The starting design is a 74-residue minibinder docked on a bacterial L,D-transpeptidase, a class of enzyme that crosslinks the cell wall. It is built from helices with one short strand, and it meets the target through its first helix, the strand with its flanking loops, one face of its third helix, and its C-terminal tail. Structures and outcomes alike on this page are computed: the ranking comes from predicted interfaces, and nobody has measured an affinity.

Target, L,D-transpeptidase (possibly one domain of the full protein): MKRIEISILNQSLEFADHSKSKTYKVSTSRFGPGEEKDSHRTPRGKHIIRAKIGEGEPYGMIFKGRRPTGQIYNDEVNSNSEDWILTRILWLSGKELGKNRLGNVDTMQRYIYIHGVPDHYDLGSPRSIGCINMFNSDILDLFDQVEVGTEVYIN
Starting binder: QSEEERELELLSLLIDLIILARLLKAGNRNVEFEEFSEEEIEQAMKFFAELFAGGSELAEELAKMMAEIEESER

Structure prediction before any mutation:
Amino acid sequence: MKRIEISILNQSLEFADHSKSKTYKVSTSRFGPGEEKDSHRTPRGKHIIRAKIGEGEPYGMIFKGRRPTGQIYNDEVNSNSEDWILTRILWLSGKELGKNRLGNVDTMQRYIYIHGVPDHYDLGSPRSIGCINMFNSDILDLFDQVEVGTEVYIN
Amino acid sequence: QSEEERELELLSLLIDLIILARLLKAGNRNVEFEEFSEEEIEQAMKFFAELFAGGSELAEELAKMMAEIEESER
Repeated sequence: MKRIEISILNQSLEFADHSKSKTYKVSTSRFGPGEEKDSHRTPRGKHIIRAKIGEGEPYGMIFKGRRPTGQIYNDEVNSNSEDWILTRILWLSGKELGKNRLGNVDTMQRYIYIHGVPDHYDLGSPRSIGCINMFNSDILDLFDQVEVGTEVYIN
Repeated sequence: QSEEERELELLSLLIDLIILARLLKAGNRNVEFEEFSEEEIEQAMKFFAELFAGGSELAEELAKMMAEIEESER
């Protein structure tokens, strides 16, 4: 059974599939944990991957509105002042009604993703505004191993 | 299972279908999304029609959510 565990405390993502496991460095929200709409916090609890976006796109593909732009991120031409969504998107949905699903506490409707970021970013401490940031090579590796419906526990 | 829990499950399903429909309308070809059975789609569409015919507060909340989803670019 495939599953993901994200530790906000440790800024880590562990993927497990049967007896195999791998841990990736991530960054979650600099505002800490929280489930509410507009809080900019990383929501906790049981989730699933509802959608996988970006299959077949090249490393560093810039996404806007969940669509590939056709442009590859480049440190020399792209500003460090934007929130970049790169390479792959795993779109999360809550599985706990009233905690992280429906109403004002709905992870998916808050557009909370696991996604790639520019390679020069220093991950491993909270820096996002809600999403789970991964290195591009790491999200490529993870993306190829997970399925829609993979459990994601955020603690 | 209570009536309220069933209604929340149907609402959750309807929201997922709306999001899927938006992704398809936008021409996203690189998307793998949850698959829905014909029965699930039929139940959700029936629930949707009943909400709008009834003019309930839930129908108004759903219409607001649909408008927010349509305007989102994230």

In the starting model, helix 1 of the binder lays L8 against the target's L102, I15 against Q109, I19 against W91 and M108, and L23 against R66 and W91. Among these sit two polar residues: S12, which hydrogen-bonds to the target's R101 through both its backbone and its side chain, and D16, which forms salt bridges with R50 and R101. The binder's strand runs along a target strand, with E32 pairing backbone to backbone with K52, and N30 and E34 doing the same with G54 and R50 from the loops on either side. V31 covers I53, and F33 rests on R50, A51 and M108. E68 on helix 3 forms a salt bridge with K37. In the tail, S72 bonds to Y111, E73 pairs with the backbone of G65, and the backbone of R74 bonds to R66 and Y113. Each step below alters the best sequence so far, called the parent sequence.

Step 1 makes four changes: S12L, A26S, V31I and R74K. Following them, this binder is predicted to bind the target far less tightly, and the parent sequence stays as it is. The model finds no placement it trusts, so there are no new contacts to read. In the parent sequence, S12 bonds to the target's R101, V31 covers I53, R74 holds R66 and Y113 through its backbone, and A26 only grazes R67. Leucine at 12 has no polar group to replace the serine hydroxyl, which may be part of the trouble, but four changes together leave the cause open.

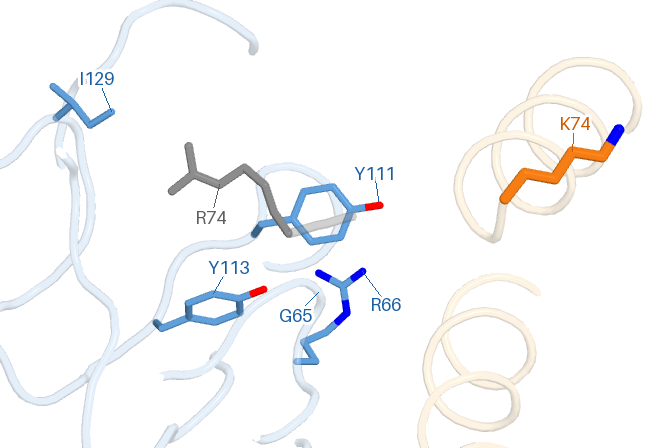
R74K laid onto the earlier design's pose, with the old side chain in gray, the new one in orange and the target's G65, R66, Y111, Y113 and I129 in blue. In every panel, a dashed line is a polar contact in that particular model; the text counts only contacts that most of the models share.

Step 2 pairs D16R with R74L. Together they are predicted to weaken binding to the target, and neither is kept. D16 forms salt bridges with the target's R50 and R101; R16 puts a positive charge beside those same two arginines, and that repulsion is a likely reason for the drop. Nearby, S12 loses its bonds to R101 and I19 loses its contact with M108. L74 keeps the backbone bonds to R66 and Y113 and rests on I85 and Y111, so the tail still holds its place in the model.

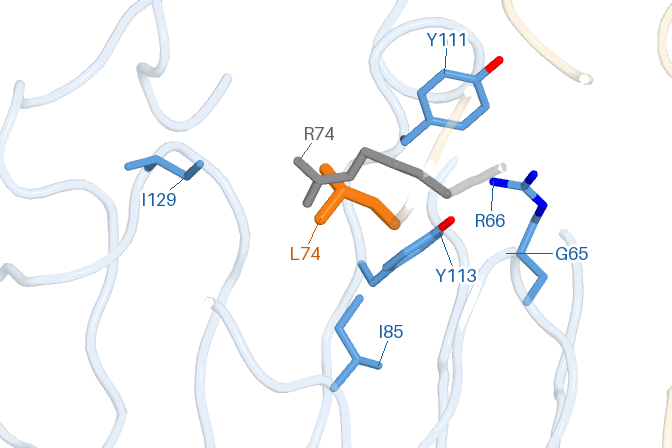
R74L in the binder's tail, near the target's G65, R66, I85, Y111, Y113 and I129.

Step 3 combines S12Q and R74P. Predicted binding of this binder to the target, given both, drops a long way, and the parent sequence is unchanged. No trustworthy pose comes out. S12 is a small residue close against the target's R101, and glutamine, though still polar, is considerably larger, so crowding is a possible reason. Proline at 74 also stiffens a stretch of chain that holds R66 and Y113 through its backbone. The step can't separate the two.

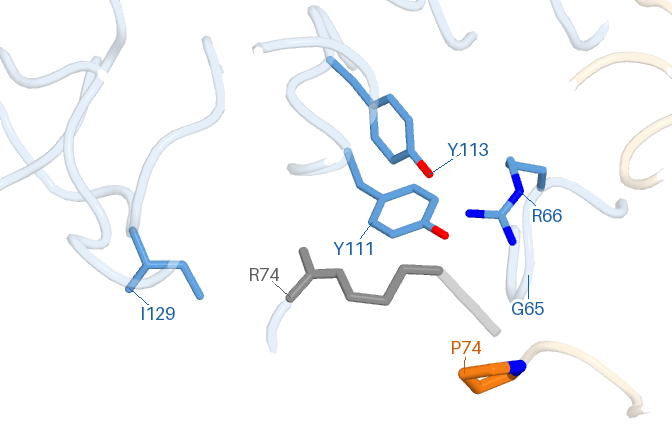
R74P laid onto the earlier design's pose, with the target's G65, R66, Y111, Y113 and I129.

Step 4 brings in E32K and E73S. The pair, compared with the parent sequence, produces much looser binding in the prediction, and both are dropped. E32 sits on the binder's strand, paired with the backbone of the target's K52, its side chain lying against K52 and V148. Lysine there sets positive against positive where glutamate had offered the opposite charge, a plausible cause. E73, paired with the backbone of G65, changes too, and the model offers no firm pose to judge either.

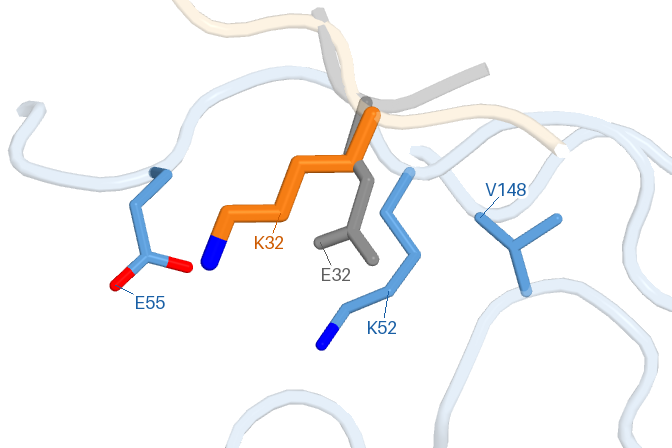
E32K on the binder's strand, beside the target's K52, E55 and V148.

Step 5 makes four changes: L11R, E32M, E73M and R74P. Following them, this binder is expected to bind the target far less tightly, so the parent sequence carries on. The predicted complex is again too uncertain to read. Methionine at 32 is uncharged, so it can't offer the target's K52 the negative charge that glutamate does, and this may contribute. The other three changes touch the edge of L102 (L11), the backbone pairing with G65 (E73) and the backbone bonds to R66 and Y113 (R74), and any of them could matter as well.

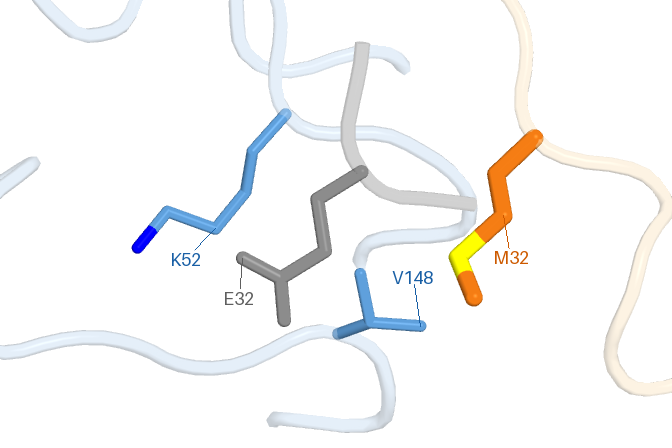
E32M laid onto the earlier design's pose, with the target's K52 and V148.

Step 6 joins V31A with E73R. These changes are predicted to weaken binding to the target severely, and the parent sequence stays. V31 covers the target's I53 from the middle of the binder's strand. Alanine is smaller and would leave more of that isoleucine exposed, which is one possible reason. E73R also swaps a negative residue for a positive one next to G65, and with no dependable pose its share is unknown.

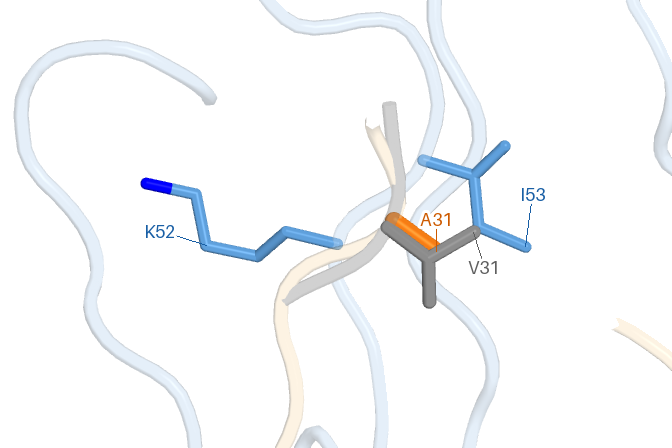
V31A on the binder's strand, facing the target's K52 and I53.

Step 7 consists of M65V and E73G. Predicted binding of this binder to the target, given the two, rises, and both are carried forward into a new parent sequence. V65, on helix 3, now rests on the target's Q109, which M65 only grazed. G73 gives up its own backbone pairing with G65, but its neighbor R74 picks up backbone pairing with G65 and R66 while losing its bond to Y113. Glycine's flexibility may let the tail settle this way, though the gain belongs to the pair, not to either change alone.

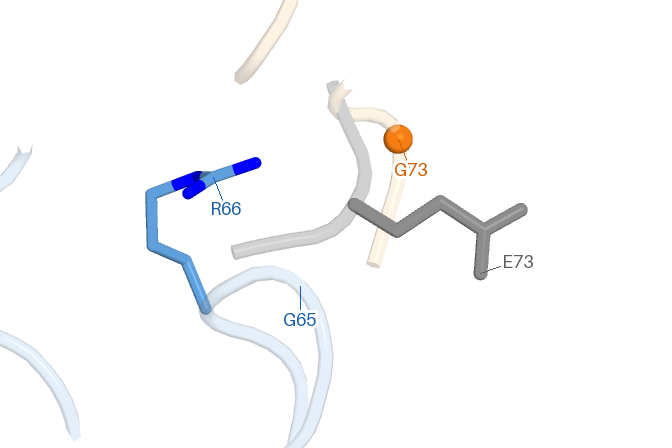
E73G in the binder's tail, next to the target's G65 and R66.

Step 8 tries L11K and G73L. The two, compared with the new parent sequence, produce much looser binding by prediction, and neither is kept. L11 lies on the target's L102, one greasy side chain against another. Lysine brings a charge to that spot, which is a reasonable suspect. G73L also puts a bulky side chain where the tail had glycine, and the model gives no clear placement that would tell the two apart.

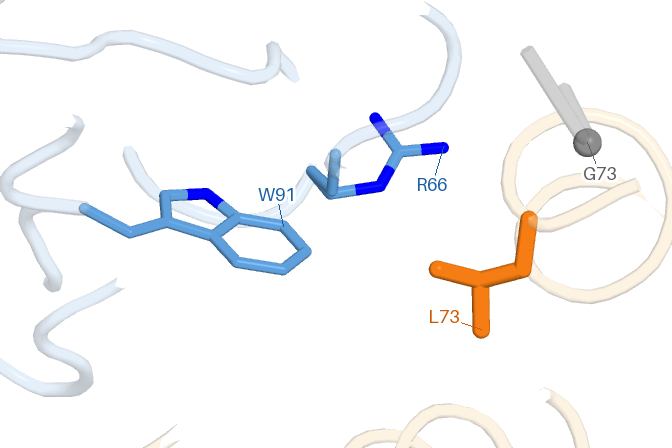
G73L in the binder's tail, near the target's R66 and W91.

Step 9 pairs L23F with E34P. Following these changes, this binder is predicted to bind the target far less tightly, and the parent sequence remains. E34 pairs backbone to backbone with the target's R50 and also forms a salt bridge with it. Proline fits poorly into backbone pairing of this kind, so the edge of the strand may come loose. L23, which lightly touches R66 and W91, becomes a larger aromatic residue at the same time, and no confident model shows where it goes.

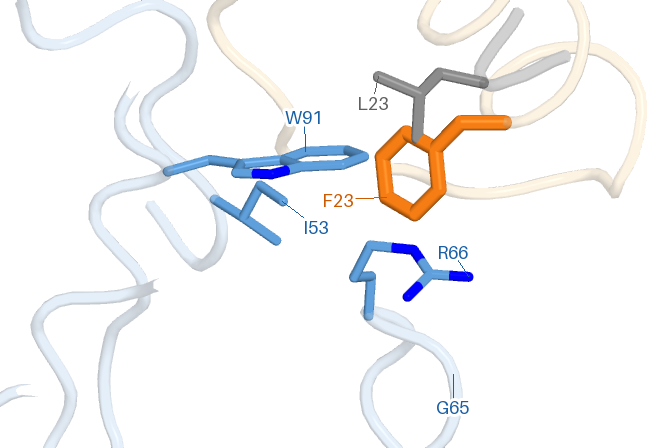
L23F on the binder's first helix, near the target's I53, G65, R66 and W91.

Step 10 makes the changes I15V and I19N, both on helix 1. They are predicted to weaken binding to the target by a wide margin, and the parent sequence is kept. I19 sits against the target's W91 and M108, and I15 against Q109. Asparagine puts a polar group where a greasy one had covered a tryptophan and a methionine, a likely cost. I15V is a much milder trim, but without a reliable pose it can't be cleared.

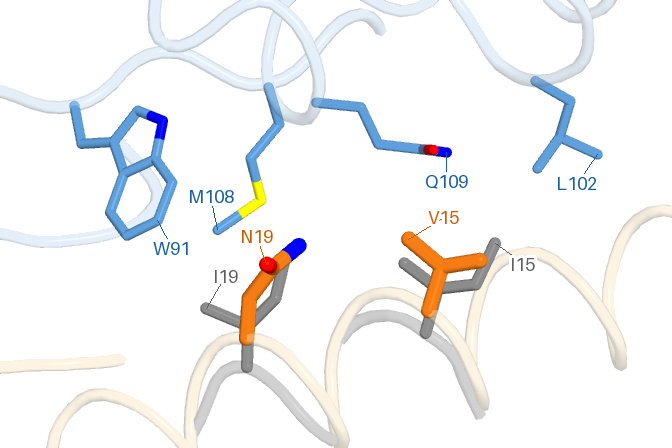
I19N and I15V on the binder's first helix, facing the target's W91, L102, M108 and Q109.

Step 11 combines A26V and E68R. Predicted binding of this binder to the target, given both, drops steeply, and neither goes forward. E68 on helix 3 forms a salt bridge with the target's K37; arginine there would meet a lysine with the same charge, which probably hurts. A26 only skims R67, so its part is harder to guess, and the modelled complex is too unsure to help.

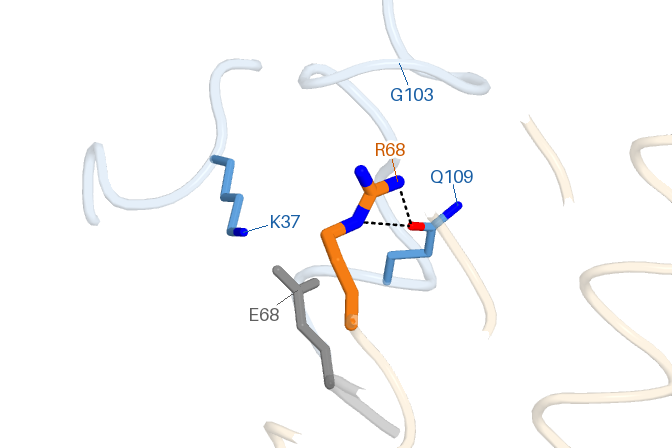
E68R on the binder's third helix, near the target's K37, G103 and Q109.

Step 12 brings together S12Q and E32S. Compared with the parent sequence, they produce far looser binding in the prediction, and the parent sequence stands. Both positions hold polar contacts: S12 with the target's R101, E32 with K52 and V148. Serine at 32 is short and uncharged, so it offers K52 no opposite charge, which may be a factor. No pose is clear enough to show whether Q12 still reaches R101.

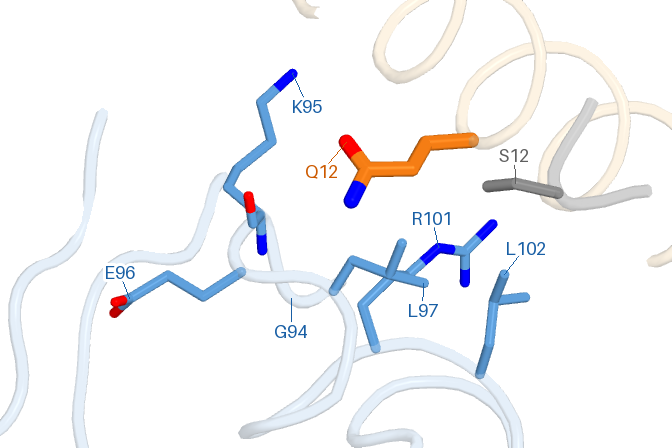
S12Q on the binder's first helix, near the target's G94, K95, E96, L97, R101 and L102.

Step 13 changes D16F and I69M. Following them, this binder is predicted to bind the target much less tightly, and the parent sequence is retained. D16 is the negative charge between the target's R50 and R101. Phenylalanine can't form those salt bridges, and their loss is a sensible explanation. I69 barely meets Y111, so I69M looks like the smaller disturbance, but the uncertain model doesn't prove it.

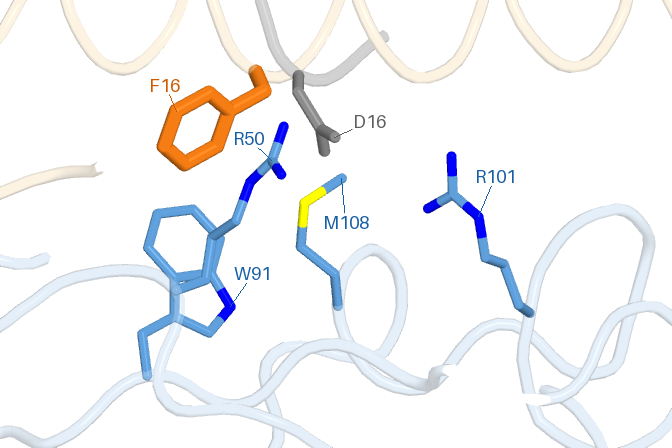
D16F on the binder's first helix, beside the target's R50, W91, R101 and M108.

Step 14 joins S12A with A26R. The two are predicted to weaken binding to the target, and both are left out. This time the pose is readable. A12 still rests on the target's R101 and L102 but makes neither of the serine's hydrogen bonds, a probable part of the loss. R26 gains a backbone bond to R67 while bringing its positive charge near R66 and R67. Elsewhere, D16 and F33 lose their packing against R50.

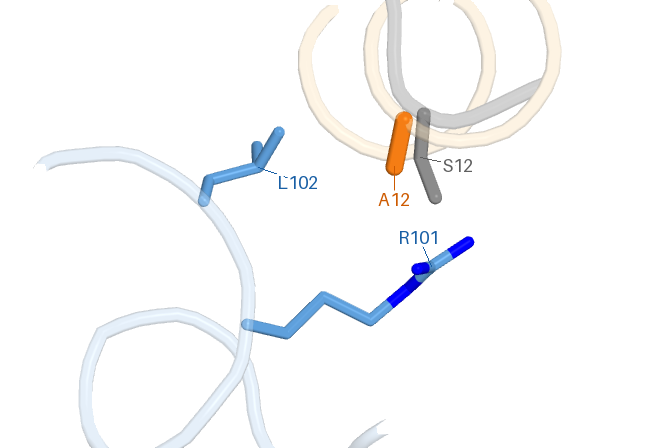
S12A on the binder's first helix, against the target's R101 and L102.

Step 15 makes the changes A26R and E34K. Predicted binding of this binder to the target, given the pair, rises, and both join the parent sequence. K34 keeps the backbone pairing with the target's R50 but trades a salt bridge for a like charge. R26 bonds to R67 through its backbone, again with like charges close together. The side chain of N28 gains a bond to the backbone of G65, while I15 loses its contact with Q109 and R74 its pairing with G65. These contacts don't really explain the improvement.

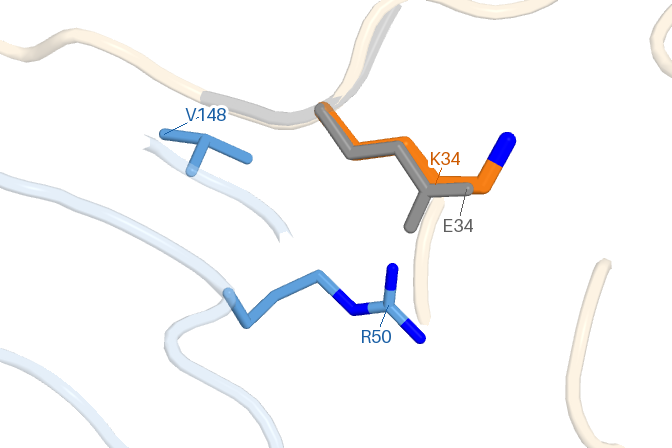
E34K in the loop after the binder's strand, next to the target's R50 and V148.

Step 16 pairs N30G with E32S. Compared with the parent sequence, these changes produce much looser binding by prediction, and neither is adopted. N30 pairs with the backbone of the target's G54, and its side chain bonds to the backbone of E55. Glycine has no side chain to make that second bond, which may matter. E32S strips the charge facing K52 in the same step, and the model settles on no clear pose.

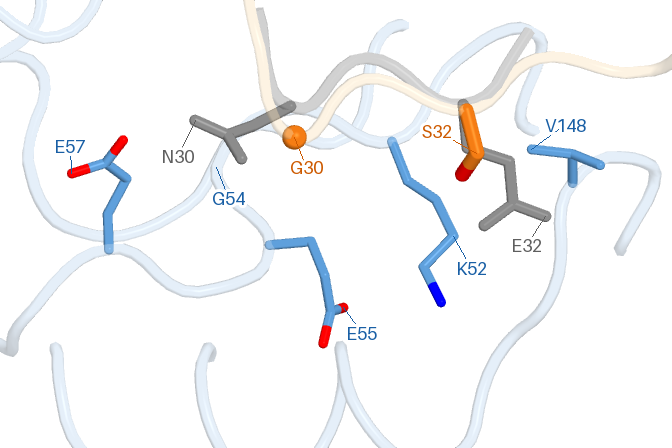
N30G and E32S along the binder's strand, near the target's K52, G54, E55, E57 and V148.

Step 17 makes the changes R26K and K34E. Following them, this binder is predicted to bind the target far less tightly, so the parent sequence keeps R26 and K34. E34 restores the salt bridge with the target's R50 and keeps the backbone pairing. K26 stays near R67 but loses the backbone bond to it, and N28 and G73 each lose a bond to G65. Those losses point the right way, but they seem too small to account for so large a drop.

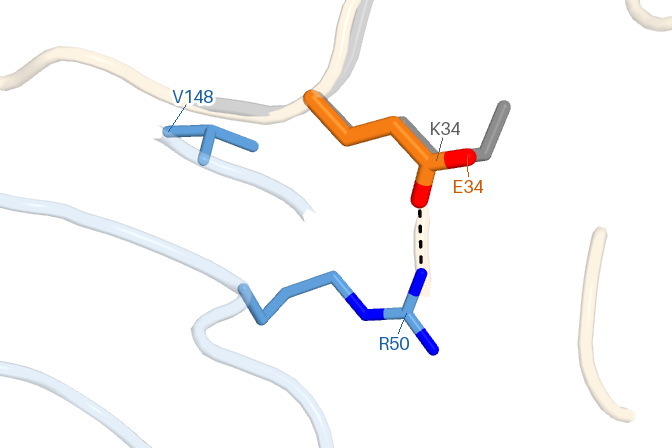
K34E in the loop after the binder's strand, beside the target's R50 and V148.

Step 18 combines D16N and V31L. They are predicted to weaken binding to the target greatly, and the parent sequence is unchanged. Asparagine is nearly the same size as aspartate but carries no charge, so it can't form salt bridges with the target's R50 and R101, a likely reason. V31L enlarges the side chain over I53 at the same time, and the pose is too doubtful to assign shares.

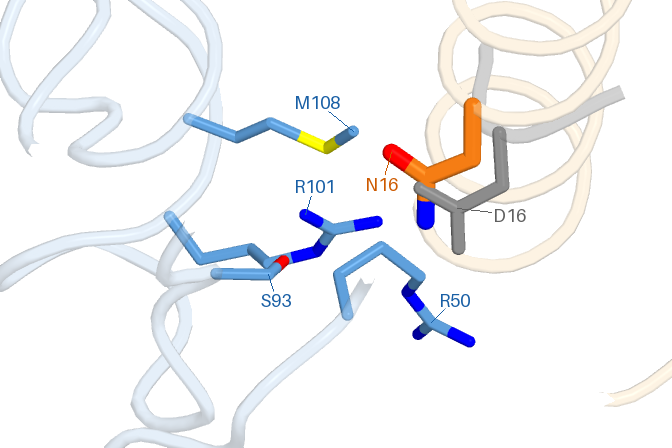
D16N on the binder's first helix, near the target's R50, S93, R101 and M108.

Step 19 makes four changes: G55P, E61Q, V65F and S72D. Predicted binding of this binder to the target, given all four, rises, and all are carried forward. D72 gives up the serine's contact with the target's Y111 and forms salt bridges with R66 and R67, opposite charges that plausibly help. The side chain of Q61 bonds to the backbone of G103, and F65 stays on Q109. P55 touches nothing on the target. L23 loses its contact with W91, and G73 its pairing with G65. No single change can claim the gain.

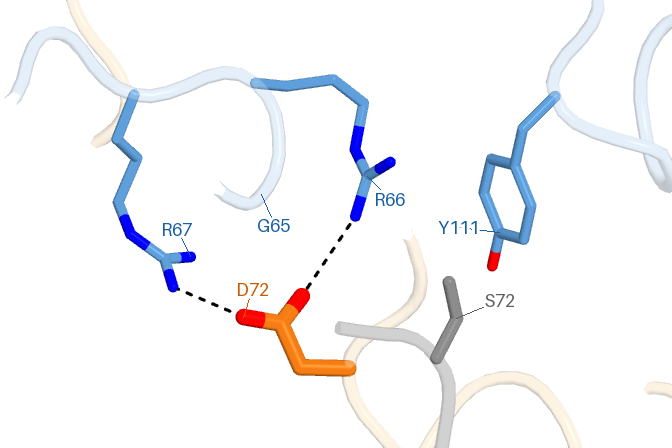
S72D in the binder's tail, near the target's G65, R66, R67 and Y111.

The overall best is the sequence from step 19, predicted to bind far better than the starting design. It carries A26R, E34K, G55P, E61Q, M65F, S72D and E73G.

Best binder: QSEEERELELLSLLIDLIILARLLKRGNRNVEFKEFSEEEIEQAMKFFAELFAGPSELAEQLAKFMAEIEEDGR

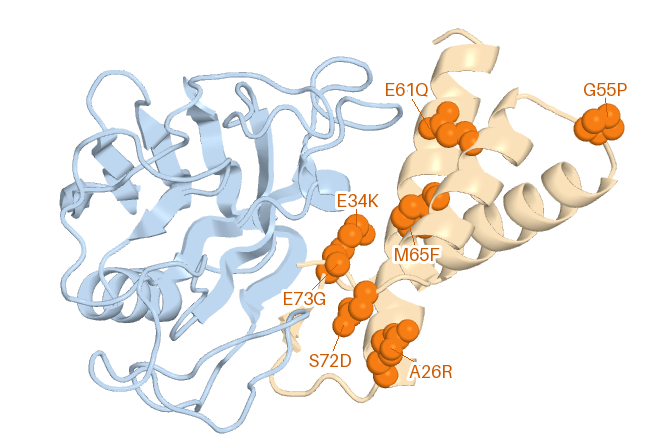
The whole final complex, with the target in pale blue, the binder in pale orange and the side chains that differ from the start as orange spheres.

What this target wants, as far as the predictions go, is a binder that answers its positive charges and covers its few greasy patches. D16 is the clearest case: arginine, phenylalanine and asparagine all accompany losses, so the predictions favor a negative charge between the target's R50 and R101. E32, beside K52, looks similar, since lysine, methionine and serine all fail there, always with other changes. E68 opposite K37 fits the same idea from a single paired trial, and D72 near R66 and R67 arrives with a gain shared among four changes.

Position 12 favors a small polar residue: leucine, glutamine and alanine all do worse than serine in their combinations. On the greasy side, the predictions favor keeping L11 on L102, I19 on W91 and M108, and V31 on I53, where alanine, isoleucine and leucine all come with losses. Position 65 accepts valine and then phenylalanine against Q109.

The strand edge depends on backbone pairing, so proline at 34 is best avoided, and N30 is worth keeping. Charge is not a complete guide, however: K34 beside R50 and R26 beside R67 belong to the best design, and changing both together costs a lot for reasons the contacts don't show. In the tail, glycine at 73 is favored over the serine, methionine, arginine and leucine tried, while R74 is best left alone, since lysine, leucine and proline there all come with losses. Most of these changes were tested in company, so each lesson is a lean, not a rule.